The site on this carboxypeptidase-like regulatory domain-containing protein posed a mixed chemical problem: exposed hydrophobic side chains lay among polar residues and backbone groups. A binder had to cover the greasy surface while compensating any polar group that it took out of water. All structures and effects on binding described here were predicted by computation, not measured.

Target sequence: MKHGFLLIFSLLTLTTYCQTGNIRGHITNSDKESDLKYVTIYLAHGDTLVKNKGAIPDSSGNFIIDDIPLGQYSLRVQQLGFRDFVLDSLTISNATILTLNLNYPPPCDKRLAKNEKPKCIGGHTDNIIPISYGLPFKRTLRKAKRGKVFLAGCIITRCDPRFYCKLHKRQLQYEN

Starting minibinder, 63 residues: MEINDNDTVSEIAKKVKIVYLNAKERGGKFTKEEFEVAAKGLQMLSLYPAGSDMTYKEFKKKI

Modelled complex:
């Protein structure tokens, strides 16, 4: 009789081992030329997309990502013609809802004073290189081979990003 | 050119590449039609990369 009770407890603990978390989020549109219906939100490990873990916001800017395995992620927000937004070090650590409130798109590169270095999230200034648009000259190609400039294509966006972070492997997202 | 409901991820990737190349020849500016193809295509491609059998119709139903 005591052994039957212990078996029931063991079965109950086994059913709780497969836990996931959820994200409930809101995107506030921070640019009158942005349109939420073209925004995509997704989870990644660094540069690598997490399959089937993304969303498109509704007309009010609300989004849901469900059934997320526990672990560490980045959340990425993108729209053609606008800067990317990345939230690093997102932890899904319990079986409850993670709530996010984001402004998108991020602001354009801020104007820097003479000799001021751009700062990335975390305050660092190392590993930040300029982005070069258009057809590169031979000198620019040599700089790119040495990791001193990031080569972009000829497509022009609203607020073209000017800096690339080699540490985060994306266009610079400024610390507020 | 437009994204059709029966387009797969692979066909959408080709269409997005084509509109990017065409816009590049004009100094990087999309036409209205090209923007719609690229915007819709990139939404699907950001969630379902190459190798998926998903169609655009199925994509719309999942979101």
């Amino acid at each position: 009789m005591k052994h039957g009770f212990l078996l029931i407890f063991s079965l109950l603990t086994l059913t709780t081992y497969c836990q996931t978390g959820n994200i409930r989020g809101h995107i506030t549109n921070s640019d009158k030329e942005s349109d939420l219906k073209y925004v995509t939100i997704y989870l990644a490990h660094g540069d690598t997309l997490v399959k089937n873990k993304g969303a498109i916001p509704d007309s009010s800017g609300n989004f849901i990502i469900d059934d997320i395995p526990l672990g560490q992620y980045s959340l990425r927000v993108q729209q053609l013609g606008f800067r990317d937004f990345v939230l690093d070090s997102l932890t899904i650590s319990n079986a409850t809802i993670l709530t996010l409130n984001l402004n998108y798109p991020p602001p354009c590169d801020k104007r820097l004073a003479k000799n001021e270095k751009p700062k990335c999230i975390g305050g660092h200034t190392d590993n930040i290189i300029p982005i070069s648009y258009g057809l590169p000259f031979k000198r620019t190609l040599r700089k790119a081979k040495r990791g001193k400039v990031f080569l972009a294509g000829c497509i022009i966006t609203r607020c073209d990003p000017r800096f690339y972070c080699k540490l985060h492997k994306r266009q610079l997202q400024y610390e507020n | 050119m437009e994204i059709n409901d029966n387009d797969t991820v692979s066909e959408i990737a080709k269409k997005v590449k084509i509109v990017y190349l065409n816009a590049k020849e004009r100094g990087g500016k999309f036409t209205k039609e090209e923007f719609e193809v690229a915007a819709k295509g990139l939404q699907m491609l950001s969630l379902y990369p190459a190798g998926s059998d998903m169609t655009y119709k199925e994509f719309k139903k999942k979101i």

At the start, the binder's second helix lay across the site, with F35, A39 and L42 against the target's Y38 and L80 patch, Q43 hydrogen-bonded to target backbone, and L47 on target T40 and G54. Binder Y20, K24 and F30 covered the region of target C154 and I155, while binder F59 and I63 met target I56.

## Trial 1: positions 28 and 43

With G28I/Q43N, predicted affinity fell below that of the start. Binder loop residue G28 had grazed target C154, I155 and I156, while Q43 had hydrogen-bonded to the backbone of target K37 and V39. The variant could not be placed reliably. Asparagine may have been too short to reach that backbone, or isoleucine may have crowded the loop.

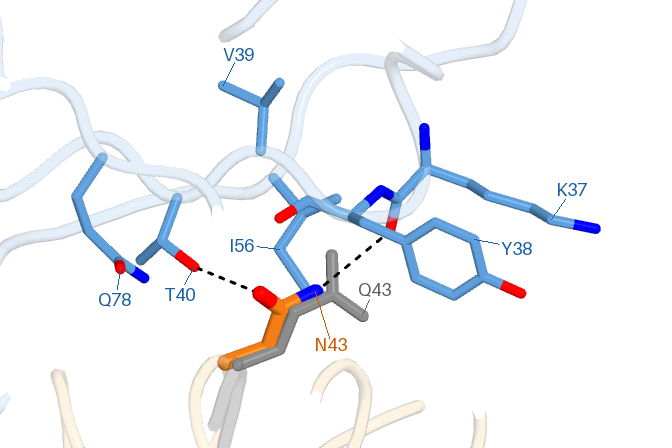
Q43N near target K37, Y38 and V39, with the old side chain gray, the new one orange and target residues blue. Dashes in these pictures mark polar contacts in a single prediction; a bond that most other predictions lack is treated as absent in the text.

## Trial 2: positions 35 and 63

F35Y/I63V was expected to enhance affinity and became the running best. In helix 2, Y35 kept the ring packing against target Y38 and L80 and added a hydrogen bond to the L80 backbone. The terminal valine still met target I56, and binder L47 gained contact with target Y42. The added hydroxyl was a plausible cause, although neither replacement was tested alone.

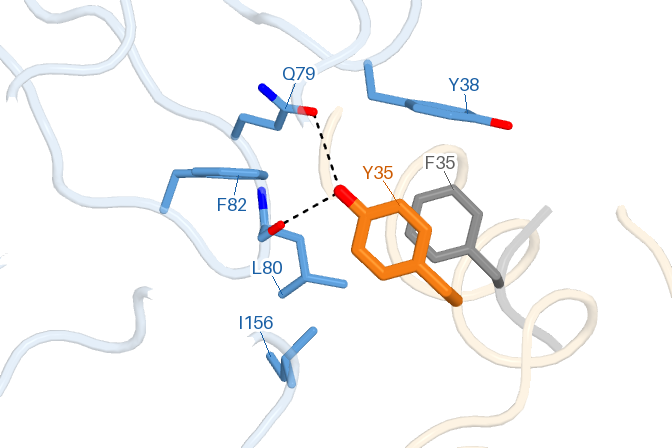
F35Y beside target Y38, Q79 and L80.

## Trial 3: positions 23 and 35

Computed binding went down sharply with A23F/Y35G. A23, in helix 1, had made no lasting target contact, whereas Y35 had supplied both packing and a hydrogen bond. No dependable pose emerged, but glycine removed that whole side chain and probably weakened the helix too.

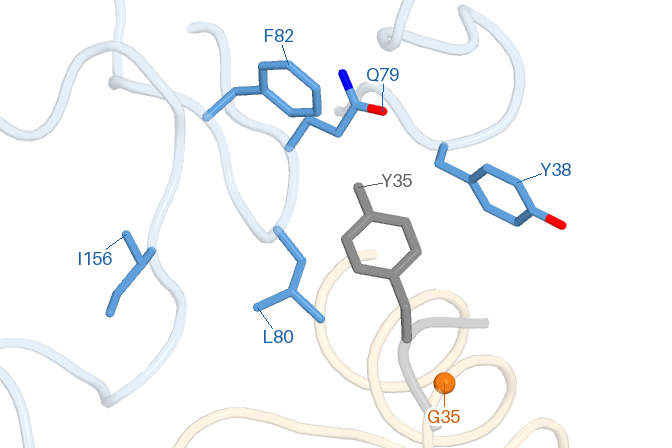
Y35G with target Y38, Q79 and L80.

## Trial 4: positions 35 and 47

Y35F/L47Q ranked lower than the running best. Phenylalanine lacked the hydroxyl for bonding to target L80, and glutamine put a polar amide where L47 had rested on target T40, Y42 and G54. Either change could have mattered, and the new contacts remained uncertain.

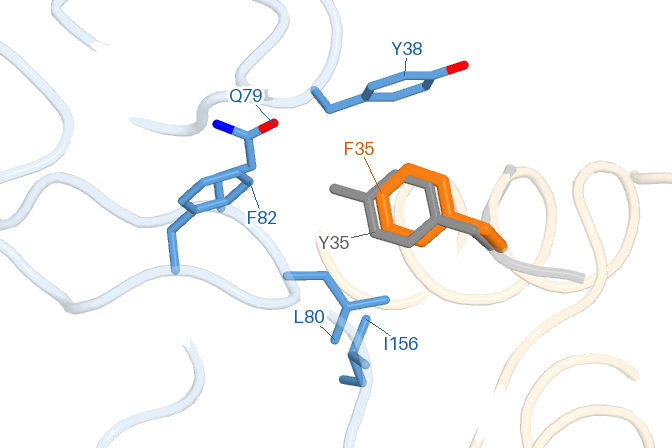
Y35F laid onto the earlier design's pose, near target Y38 and L80.

## Trial 5: positions 35, 38 and 59

Y35I/A38V/F59V was predicted to diminish binding. Two aromatic rings were removed, one from target Y38 and L80 and the other, in helix 3, from target I56. Binder A38 had only brushed target L80. Without a trustworthy model of the complex, poorer coverage by the shorter side chains was only an inference.

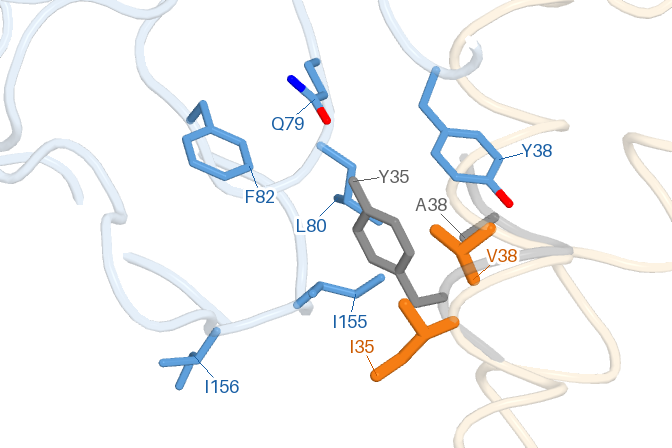
Y35I/A38V near target Y38, L80 and I155.

## Trial 6: positions 35 and 43

Predicted affinity fell steeply with Y35L/Q43I. In the running best, Y35 bonded to the backbone of target L80, and Q43 to that of target K37, Y38 and V39. The variant's placement was unresolved, but neither hydrocarbon side chain could form such bonds, which may explain the loss.

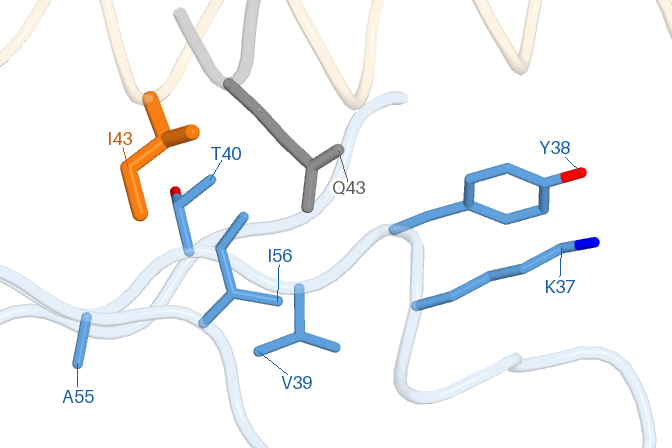
Q43I beside target K37, Y38, V39 and I56.

## Trial 7: positions 43 and 59

Q43E/F59L ranked far lower and gave no convincing bound arrangement. Glutamate has nearly the shape of glutamine, but its charged carboxylate cannot donate hydrogen bonds to backbone carbonyls, so it probably suited the target's K37 to V39 stretch poorly. Leucine may also have covered target I56 less well than F59 had.

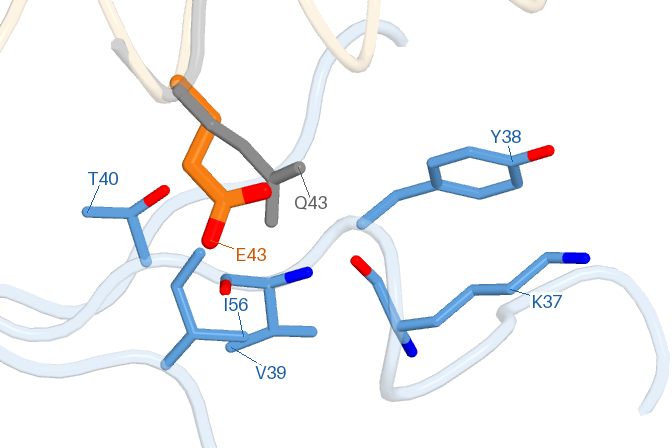
Q43E overlaid on the earlier design's pose, with target K37, Y38 and V39.

## Trial 8: positions 39 and 47

A39L/L47T was expected to reduce affinity greatly. The small A39 had sat against target Y38 and L80, and L47 against target T40, Y42 and G54. The new geometry was unclear. Added bulk in the middle of helix 2 and lost hydrophobic surface at its end were both possible causes.

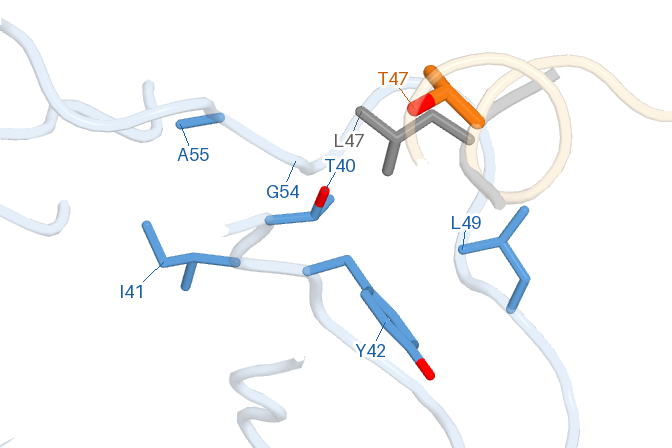
L47T laid onto the earlier design's pose, near target T40, Y42 and G54.

## Trial 9: positions 29, 35 and 42

With K29F/Y35I/L42I, computed binding went down. Binder loop residue K29 had no stable partner, while Y35 and L42 had both leaned on target L80. No pose was secure enough to interpret, though the result fitted a preference for an aromatic ring at position 35.

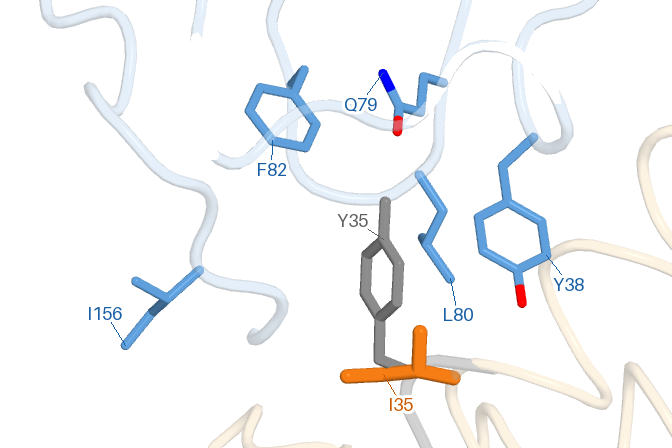
Y35I beside target Y38, L80 and F82.

## Trial 10: positions 24 and 52

Predicted affinity rose sharply with K24E/S52D, and both replacements were carried forward. In the loop after helix 2, S52 had lacked a steady contact, but D52 formed a salt bridge with target K51. In helix 1, E24 lay against target C154, whereas K24 in the previous best had met target L135.

Nearby, binder L47 gained a backbone-to-backbone hydrogen bond with target N52, and binder S46 and Y48 settled against target Y42 and K51, respectively. S46 lost its bond to target Q78, and L47 left target T40. The new charge pair may have anchored the loop, although its share could not be separated from that of E24.

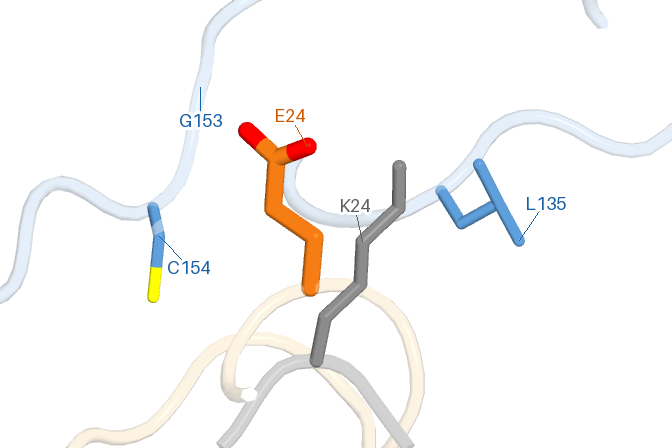
K24E with target L135, G153 and C154.

## Trial 11: positions 25, 39 and 43

E25A/A39L/Q43H was predicted to diminish binding severely. Position 25 stayed out of contact. H43 kept the backbone bond to target K37 but lost those to Y38 and V39, along with the packing against I56. L39 still touched target Y38 and L80, yet binder Y35 lost its Y38 contact and its L80 hydrogen bond, and binder F30 left L80. The larger residues seemed to have displaced the helix, and new contacts with target T40 and Q78 did not compensate.

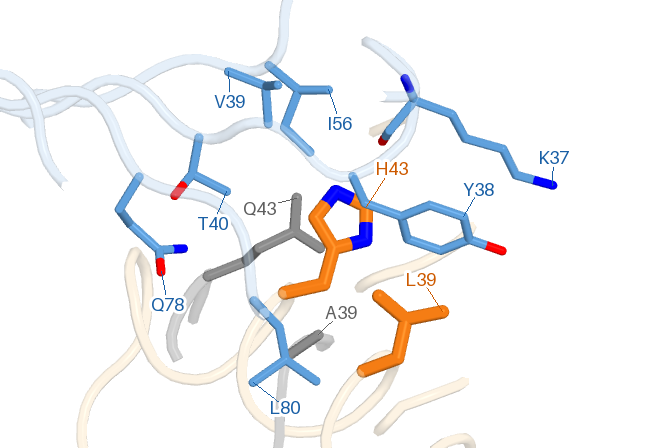
A39L/Q43H among target K37, Y38, V39 and L80.

## Trial 12: positions 46, 47 and 50

S46A/L47I/A50I ranked higher and became the running best. A46 kept the contact with target Y42. I47 preserved the backbone bond to target N52 and the contact with G54, and added packing against T40 and N52. Loop position 50 remained without a partner. Isoleucine's branching may have fitted this surface better, and alanine generally favors a helix, but no replacement was isolated.

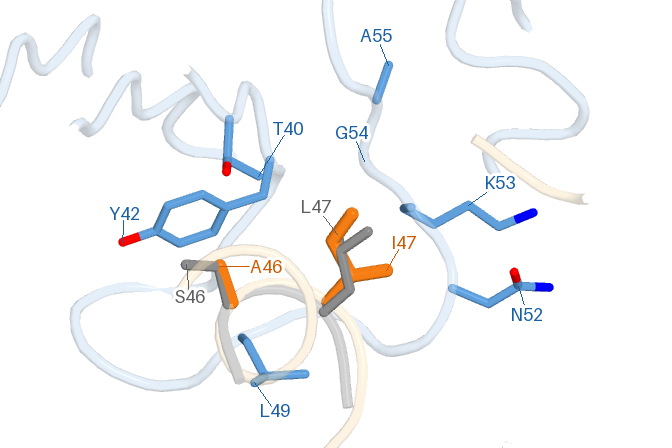
S46A/L47I near target T40, Y42, N52 and G54.

## Trial 13: positions 21 and 25

L21E/E25K left computed binding about the same and was not kept. Neither helix 1 position engaged the target consistently before or after, which probably explains why the changes in charge were tolerated.

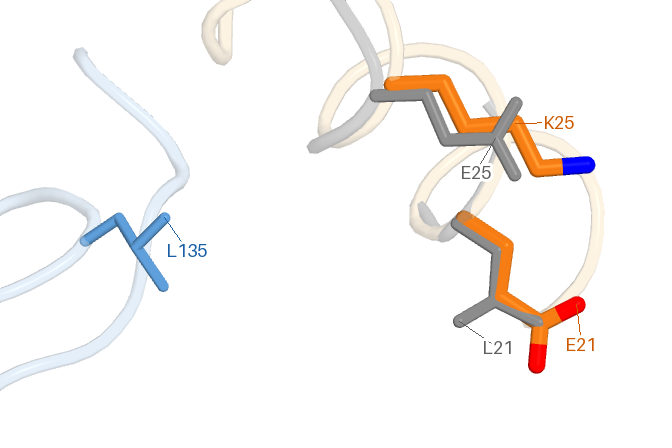
L21E/E25K with target L135.

## Trial 14: positions 10 and 60

Predicted affinity held steady with S10N/K60L, so the running best stood. These positions, in helices 1 and 3, made no persistent target contact in either design. The added hydrophobic side chain apparently found nothing on the target to cover.

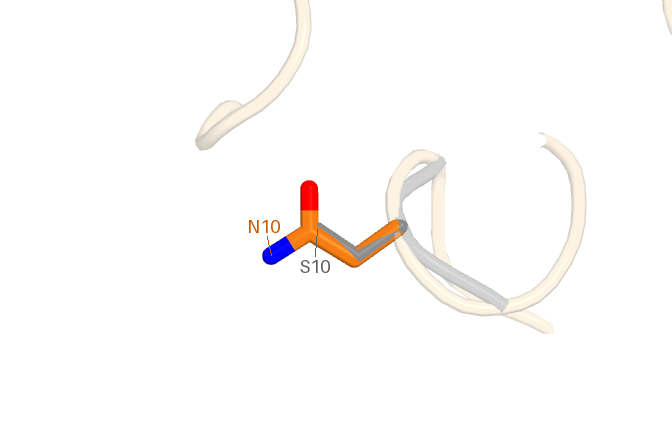
S10N, with no target residue close enough to be drawn.

## Trial 15: positions 4 and 21

N4L/L21E ranked about level with the running best and was set aside. Position 4, in the opening loop, and position 21 both stayed off the interface, consistent with the earlier tolerance of glutamate at 21.

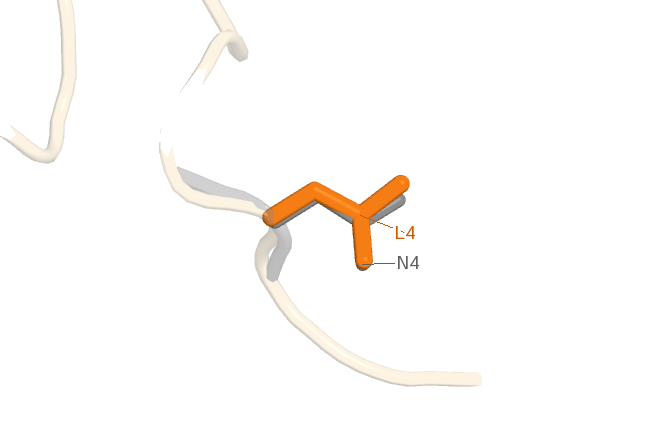
N4L, with no target residue near enough to show.

## Trial 16: positions 45 and 49

L45I/P49E was expected to reduce affinity. At binder position 45, both side chains merely skimmed target L49. Binder P49 had rested against target K51, and E49 lost that contact without forming a salt bridge. Proline's packing or its stiffening of the loop may have mattered, and an acid near a lysine did not guarantee a pair.

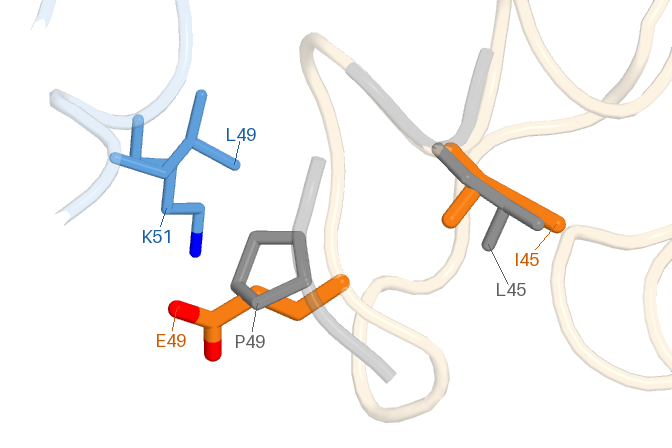
L45I/P49E beside target L49 and K51.

## Trial 17: positions 30 and 42

With F30Y/L42Y, computed binding was essentially unchanged, and the pair was not adopted. Both tyrosines retained contact with target L80, while loop residue 30 traded target I155 for I156. Gains elsewhere included a hydrogen bond from binder Y35 to target Q79, but binder Y20 and E24 left target I155, and G28 lost its backbone bond to target I156. The gains and losses appeared to cancel.

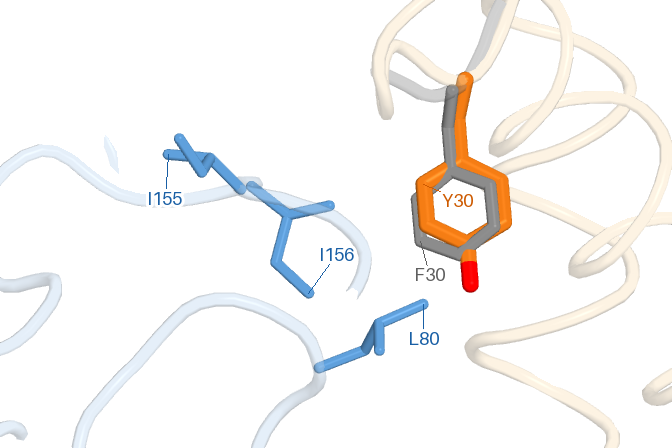
F30Y with target L80, I155 and I156.

## Trial 18: positions 30, 42 and 43

Predicted affinity fell a long way with F30L/L42V/Q43D. Binder F30 and L42 had both covered target L80, and their replacements were smaller. Aspartate lacked both the reach and the donor group that Q43 had offered the target backbone. These explanations stayed tentative because the complex could not be modelled with confidence.

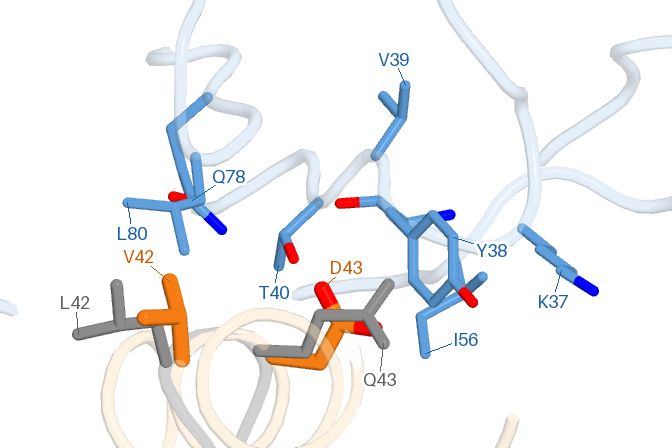
L42V/Q43D superposed on the earlier design's pose, near target K37, Y38, V39 and L80.

## Trial 19: positions 30, 47 and 59

F30L/I47M/F59S ranked far lower. L30 scarcely reached target L80 and I155, and S59 lost the contact with target I56. M47 lay on target G54, A55 and I56, giving up T40 and the backbone bond to N52. Binder Q43 and Y48 also lost hydrogen bonds to target Y38 and N52, respectively. Weaker packing at several points probably loosened the whole interface.

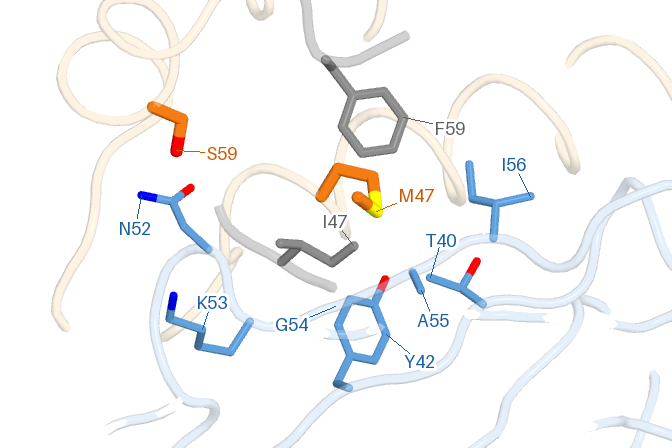
I47M/F59S near target T40, N52, G54 and I56.

## The resulting design

The overall best came from trial 12. It carried K24E/F35Y/S46A/L47I/A50I/S52D/I63V, ranked far higher than the start and had a confidently predicted interface.

Final sequence: MEINDNDTVSEIAKKVKIVYLNAEERGGKFTKEEYEVAAKGLQMLAIYPIGDDMTYKEFKKKV

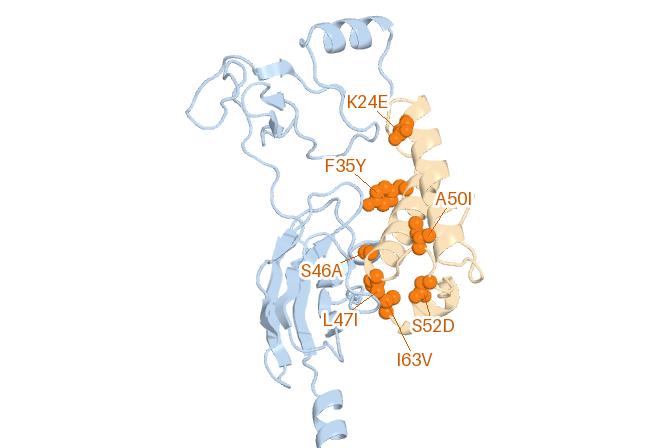
The whole final complex, with the target pale blue, the binder pale orange and side chains that differ from the start as orange spheres.

## What this target wanted from a binder

The predictions favored a helix that combined hydrophobic packing with hydrogen bonds to target backbone. Binder position 43 was best served by glutamine, whose neutral amide reached target K37, Y38 and V39, and position 35 by tyrosine, which covered target Y38 and L80 and bonded to the latter. A small alanine at 39 and leucine at 42 completed that patch.

Around this core, the preferred designs had aromatic rings at binder positions 30 and 59, the first against target L80 and I155 and the second against I56. Isoleucine suited position 47, beside target T40, N52 and G54. Binder P49 and D52 engaged target K51, while E24, which arrived with D52, lay against target C154 and I155.

Predicted binding suffered in variants that replaced binder Q43 or P49, removed the rings at 30, 35 or 59, enlarged A39, or put glutamine, threonine or methionine at 47. Because replacements always came in groups, these warnings were inferences, firmest where the pattern recurred. Binder positions 4, 10, 21, 25 and 60 tolerated change but offered no predicted gain.